Scientist: What surface does this minibinder cover on its target, a bacterial nucleotidyltransferase family protein?

The target sequence is: MDAMILAAGLGTRLRPITQSLPKALVEVGGVPMLKLVAQRLIAAGATRLIVNVHHHPQQIIDYIASNAGFGVETHVSDESGELLDTGGALLQARPLFTRDAPFILHNVDVVTDIDLGAMYRAHVASNALATLAVMRREASRYLMFDDDGTLCGFGNAATGLHREARTPVGQAEHLGFSGVHILDPQVFDLMMETGAFSIITMYMRLAANHRIAAYRVDESRWIDIGKPEQLEQARNEHRITPP

The starting binder is: MELTGRELRERIRRALREGRRVRVTVYEDGRVVYVAFYGPSPSPVSLKSVPRDLDKPYDVEIEVE

In silico complex, binder last:
Amino acid sequence: MDAMILAAGLGTRLRPITQSLPKALVEVGGVPMLKLVAQRLIAAGATRLIVNVHHHPQQIIDYIASNAGFGVETHVSDESGELLDTGGALLQARPLFTRDAPFILHNVDVVTDIDLGAMYRAHVASNALATLAVMRREASRYLMFDDDGTLCGFGNAATGLHREARTPVGQAEHLGFSGVHILDPQVFDLMMETGAFSIITMYMRLAANHRIAAYRVDESRWIDIGKPEQLEQARNEHRITPP
Amino acid sequence: MELTGRELRERIRRALREGRRVRVTVYEDGRVVYVAFYGPSPSPVSLKSVPRDLDKPYDVEIEVE
Repeated sequence: MDAMILAAGLGTRLRPITQSLPKALVEVGGVPMLKLVAQRLIAAGATRLIVNVHHHPQQIIDYIASNAGFGVETHVSDESGELLDTGGALLQARPLFTRDAPFILHNVDVVTDIDLGAMYRAHVASNALATLAVMRREASRYLMFDDDGTLCGFGNAATGLHREARTPVGQAEHLGFSGVHILDPQVFDLMMETGAFSIITMYMRLAANHRIAAYRVDESRWIDIGKPEQLEQARNEHRITPP
Repeated sequence: MELTGRELRERIRRALREGRRVRVTVYEDGRVVYVAFYGPSPSPVSLKSVPRDLDKPYDVEIEVE
């Protein structure tokens, strides 16, 4: 399948490291995050990688070249002209996808042992438009899933505001998002947003008439290395889940 | 240089048949928008996402290694 690695972040919370080094090239266990994520996606069956870049784009391009595209066909979407957010990144990269199968979208700054193969098979079996890996987690921003595991809302605990995307079946559970998605390629025909936008904005619009499913990963390891204390935790644990 | 999507695919296929690596840089309005890396690879190379319009001219740089 195709897989896209979201690597365009500024990495401001990891300064000063990220002033001269993009977040994608920050190392855990002596290996850059981009390579760790790429290797996990390839082990799950990815045969084409798409990587978006914005901050220090040439360093990421050179790293991919020096690794021979990680042994697969690798494409870079260059966003150095404008920061597009997650939805804008997907839209910009649309020409780079084969669109032959569901694809994986993965943040570069996540250390995880989520079984991407099992998640992919669950997505295919469900016929959902998208499947989001979600967990019980303290987070300022949260997704809302109903008793059927269908996306029904989004909220921000810091502001106390939330939005309903559809009427929930039963109760709505507040869940943290992992930064790991599986999308049906039909999504490219359903995109209406332009410019810079969060993919959550698109999910909220599409959830009115399409199933966006929860995939529960409450028991999986999940570390956001975009936070200095969690980067140190990931490095101290000495192991990244093998491919 | 300006190549149509068809001409670009032919150059990539030729280089891959010769066992060589290819970097393609695609420009729009003088800015890099895409960089693609091809071969050598144990998997068949898909050209479906090389600028998809076979008849449109694209502003590209090709590096063959």

Colleague: It covers an exposed strand edge and the helices and loops alongside. The binder's third strand forms backbone hydrogen bonds with target Thr74, Val76 and Asp78. Binder Val35 and Phe37 cover target Ile61, Ile64 and Ala65, while binder Tyr34 reaches target Leu96. All structures and binding outcomes here are computed, not measured.

Scientist: What happens with phenylalanine in place of Val26, in the binder's second strand?

Colleague: It is predicted to boost binding, and this variant becomes the parent sequence. Neither side chain makes lasting contact with the target, so the interface doesn't explain the gain.

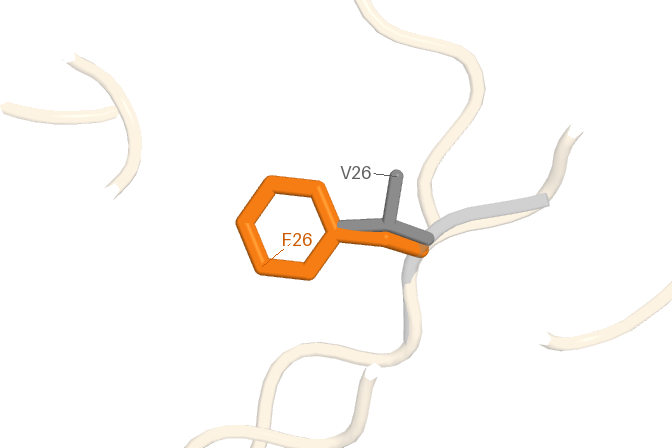
Phenylalanine (orange) in place of Val26 (gray), with no target residue (otherwise blue) near enough to draw. These views use one predicted model apiece and draw its polar contacts as dashes; the text counts only contacts that most of the models share.

Scientist: And tryptophan in place of Tyr34, on the third strand?

Colleague: That is expected to hurt. Both rings rest against target Ser77 and Leu96, and tryptophan adds Pro95, but tyrosine's hydrogen bond to the backbone of target Gln92 disappears. The extra bulk apparently doesn't compensate.

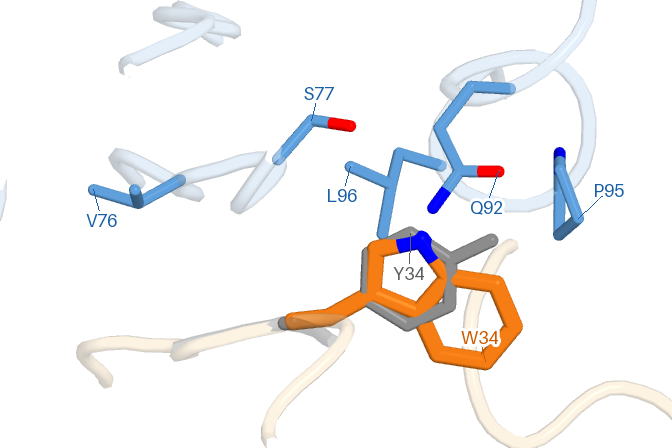
Tryptophan in place of Tyr34, with target Ser77, Gln92, Pro95 and Leu96.

Scientist: What about lysine in place of Arg31, earlier in that strand?

Colleague: Predicted binding is essentially unchanged, so arginine stays. A glancing contact with target Gly81 goes, as does the salt bridge between binder Lys48 and target Asp100, without evident cost.

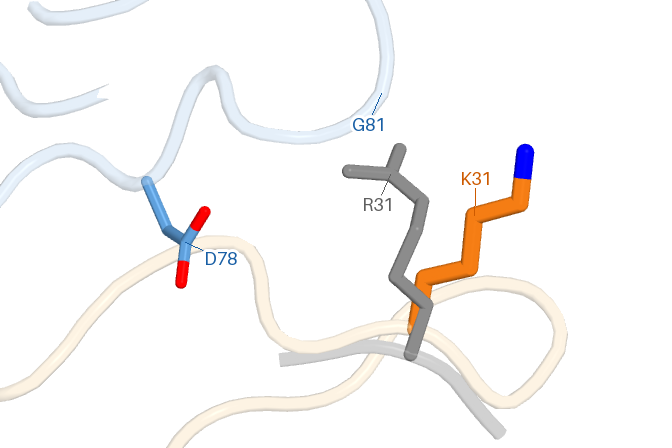
Lysine in place of Arg31, with target Asp78 and Gly81.

Scientist: How does phenylalanine in place of Arg23 fare?

Colleague: It comes out far behind in the prediction. This second-strand arginine only grazes target Ile61 and Ala65, yet the variant has no reliable placement on the target. Such faint contacts don't explain the loss.

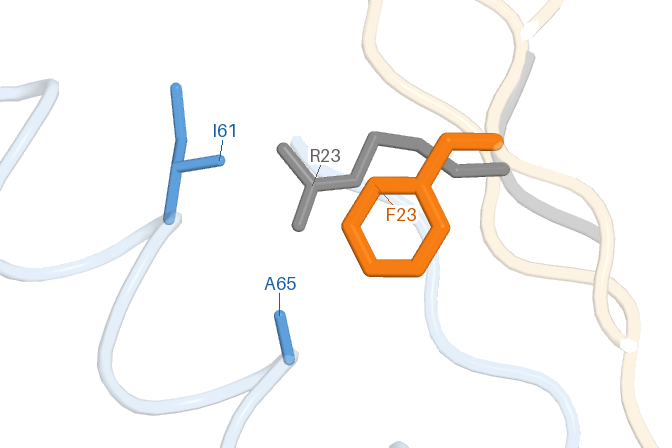
Phenylalanine in place of Arg23, with target Ile61 and Ala65.

Scientist: And asparagine in place of Tyr38, on the third strand?

Colleague: That is predicted to diminish binding sharply. Tyrosine lies against target Glu73 and His75, whereas with asparagine the binding arrangement is uncertain. A small amide probably cannot replace the ring's broad surface.

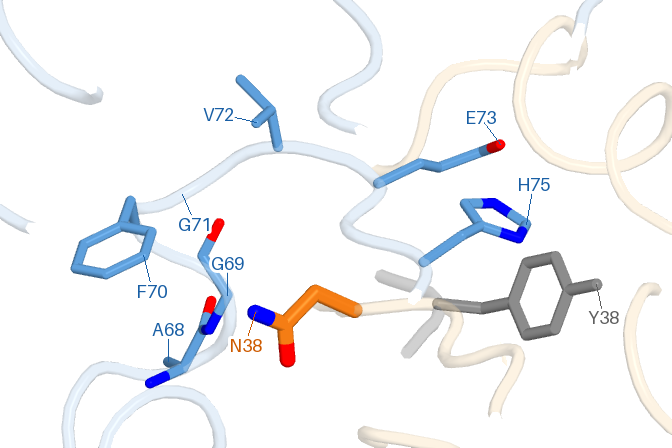
Asparagine in place of Tyr38, overlaid on the parent's pose, with target Glu73 and His75.

Scientist: What does arginine in place of Tyr34 do?

Colleague: It is expected to hurt badly. Arginine keeps contact with target Leu96 but loses Ser77 and the Gln92 hydrogen bond, although binder Val50 now meets target His75. A flexible, charged chain may suit this partly hydrophobic spot less than a ring does.

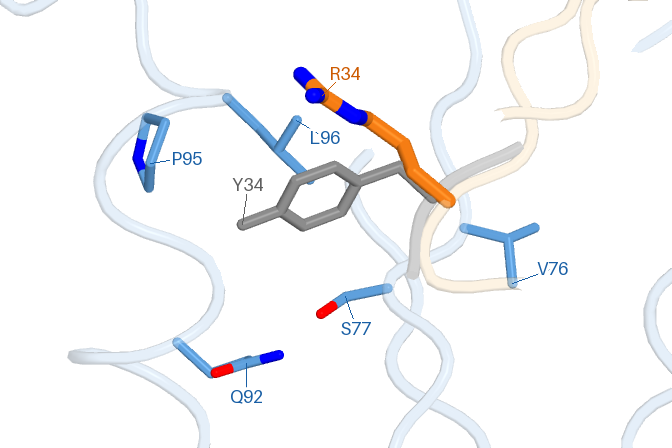
Arginine in place of Tyr34, with target Ser77, Gln92 and Leu96.

Scientist: And glutamate in place of Arg23?

Colleague: The variant comes out behind in the prediction. The light contacts with target Ile61 and Ala65 vanish, while binder Val45 and Ser46 engage target Glu73. Since phenylalanine also fares poorly here, arginine may support the binder's fold or charge balance.

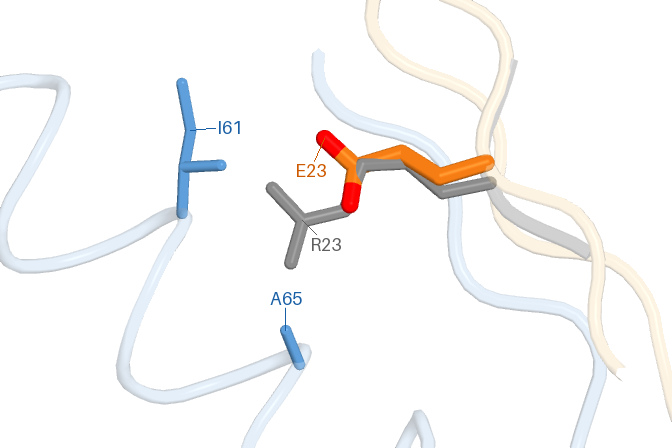
Glutamate in place of Arg23, with target Ile61 and Ala65.

Scientist: What about tyrosine in place of Val33, on the third strand?

Colleague: This substitution is predicted to diminish binding greatly. Both residues make the same backbone hydrogen bond with target Asp78, so the contacts offer no explanation. The ring may be too bulky.

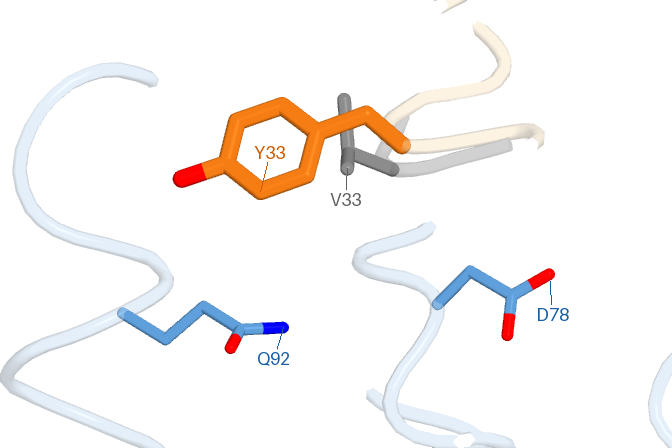
Tyrosine in place of Val33, with target Asp78 and Gln92.

Scientist: And lysine in place of Arg21, in a binder loop?

Colleague: It comes out about level in the prediction, and the parent sequence stands. A marginal contact with target Ala68 is lost, and binder Ser46 gains a backbone hydrogen bond to target Glu73.

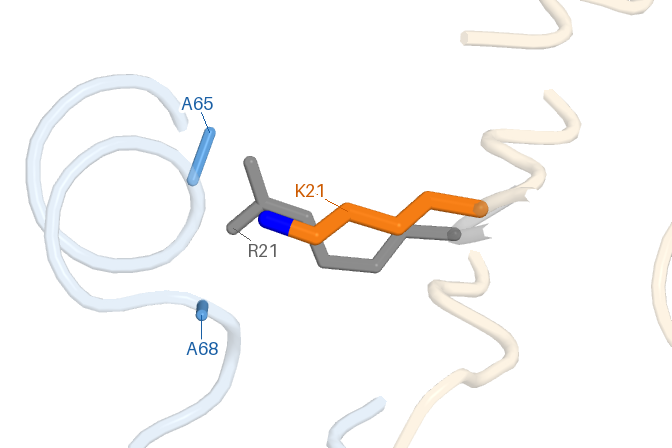
Lysine in place of Arg21, with target Ala65 and Ala68.

Scientist: How does histidine in place of Tyr34 fare?

Colleague: It is expected to help, and joins the parent sequence. Histidine keeps contact with target Leu96 and trades Ser77 and Gln92 for packing and a hydrogen bond with target His75. A compact polar ring seems to fit well, even though binder Ala36 loses its packing against His75 and binder Arg52 its hydrogen bond to target Phe97.

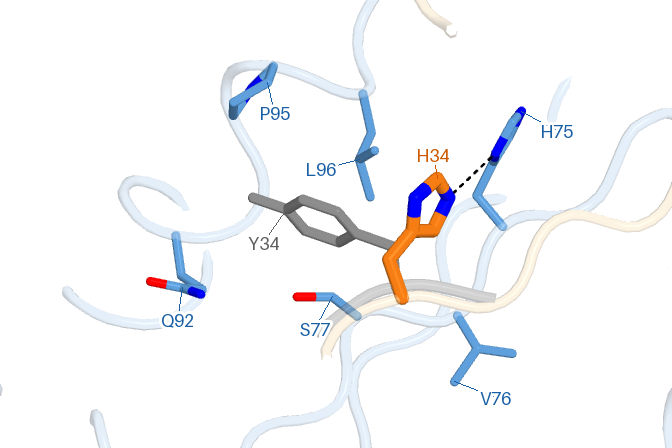
Histidine in place of Tyr34, with target His75, Ser77, Gln92 and Leu96.

Scientist: What about lysine in place of Tyr38, phenylalanine in place of Lys48 and lysine in place of Arg52 together?

Colleague: That variant falls far behind in the prediction, with no dependable bound arrangement. In the parent, Tyr38 covers target Glu73 and His75, while loop residues Lys48 and Arg52 meet target Asp100 and Pro95 respectively. Losing the ring or the Asp100 salt bridge could matter, but no substitution can be singled out.

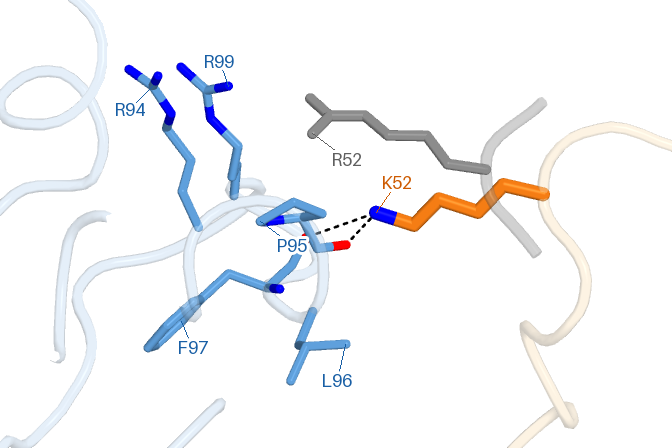
Lysine in place of Arg52, with target Pro95, Leu96 and Phe97.

Scientist: And tyrosine in place of Arg31, threonine in place of Ser46 and tyrosine in place of Arg52?

Colleague: Together they are expected to hurt severely. The binder shifts, position 31 no longer brushes target Gly81, and position 46 loses its backbone hydrogen bond to target Arg48. Binder Tyr52 only skims target Pro95 and Leu96, where arginine sits against Pro95. The individual effects can't be separated.

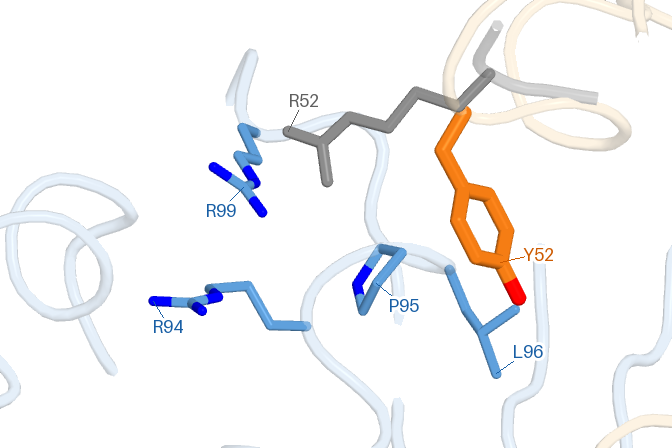
Tyrosine in place of Arg52, with target Pro95 and Leu96.

Scientist: What does methionine in place of Val35 do, midway along the third strand?

Colleague: It is predicted to diminish binding steeply. Contact with target Ile61 and the backbone bond to Val76 persist, but binder Val32 and Val33 release target Asp78. Despite some new contacts elsewhere, the longer side chain seems to disturb the strand pairing, which branched valine suits.

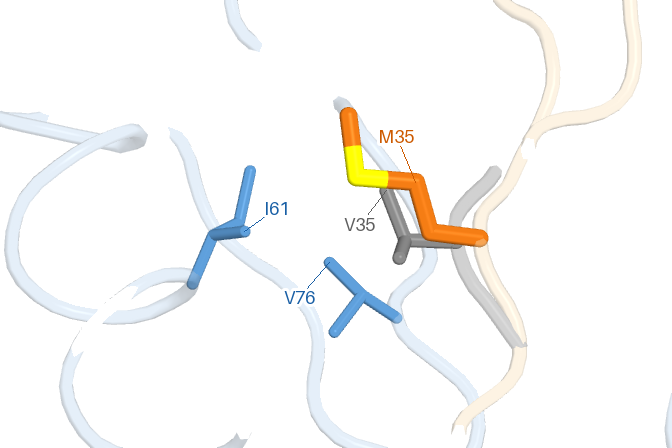
Methionine in place of Val35, with target Ile61 and Val76.

Scientist: And next door, asparagine in place of Ala36?

Colleague: The prediction puts it far behind. Alanine just brushes target Thr74 and His75. Asparagine settles against His75, while binder His34 and Val50 lose their contacts with it, suggesting that the larger residue crowds them out.

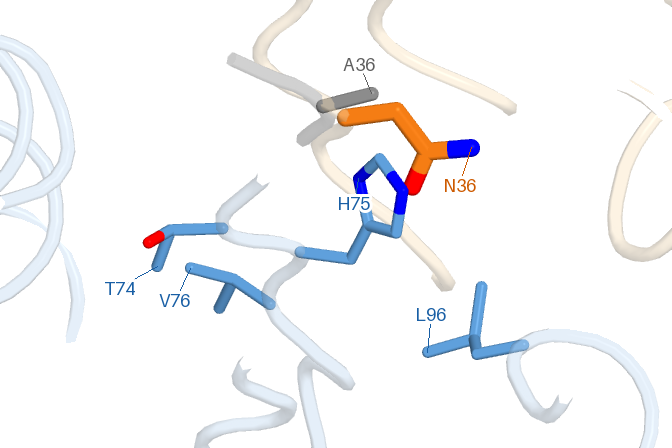
Asparagine in place of Ala36, with target Thr74 and His75.

Scientist: What about proline in place of Gly39, glycine in place of Ser41 and proline in place of Leu54, all in binder loops?

Colleague: The combination is predicted to boost binding, and all three enter the parent sequence. Unlike glycine, Pro39 nestles against target Val72 and Glu73, while positions 41 and 54 make no lasting contact before or after. Binder Lys48 gains contacts with target Arg48 and Thr98, and binder Pro51 with target Pro95, as binder Ser46, Ser49 and Val50 give up contacts. Prolines may stiffen the loops, but the credit belongs to the set.

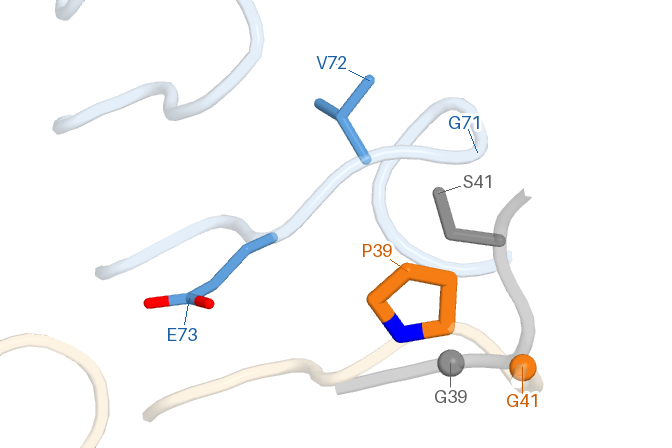
Proline in place of Gly39 and glycine in place of Ser41, with target Gly71, Val72 and Glu73.

Scientist: And leucine in place of His34?

Colleague: That is expected to hurt greatly. Histidine touches target His75 and Leu96, whereas the leucine variant cannot be placed with confidence. Lacking both a ring and a hydrogen-bonding group, a hydrophobic side chain appears insufficient.

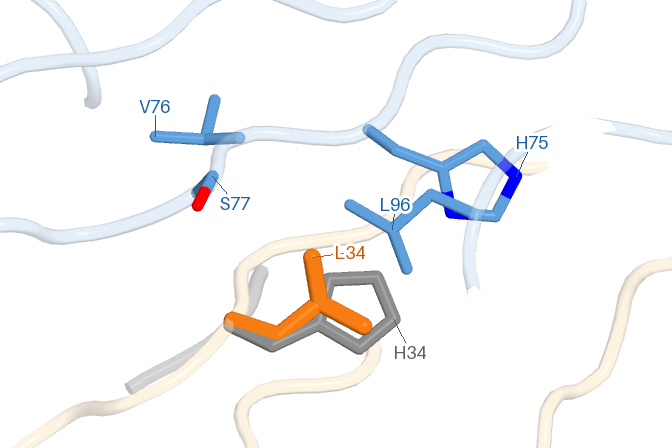
Leucine in place of His34, overlaid on the parent's pose, with target His75 and Leu96.

Scientist: Which design is best overall?

Colleague: The one carrying Phe26, His34, Pro39, Gly41 and Pro54. It comes out far ahead of the start in the prediction, with a confidently modelled interface.

Its sequence is: MELTGRELRERIRRALREGRRVRVTFYEDGRVVHVAFYPPGPSPVSLKSVPRDPDKPYDVEIEVE

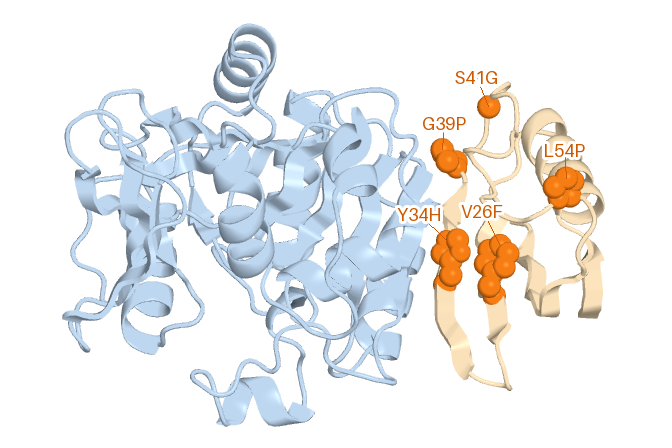
The final complex, with the target pale blue, the binder pale orange and side chains that differ from the start as orange spheres.

Scientist: So what does this target want from a binder?

Colleague: The predictions favor a strand paired with target Thr74, Val76 and Asp78, with compact residues at binder positions 33, 35 and 36. They prefer a small hydrogen-bonding ring at 34, against target His75 and Leu96, and tyrosine at 38, over target Glu73 and His75. Binder Phe37 covers target Ile64 and Ala65, Pro39 meets target Val72, and Lys48 pairs with target Asp100, though none of these three is tested alone. Away from the main contacts, the predictions favor binder Phe26 and Arg23. They disfavor enlarging positions 33, 35 or 36, removing the ring at 38, and putting tryptophan, arginine or leucine at 34.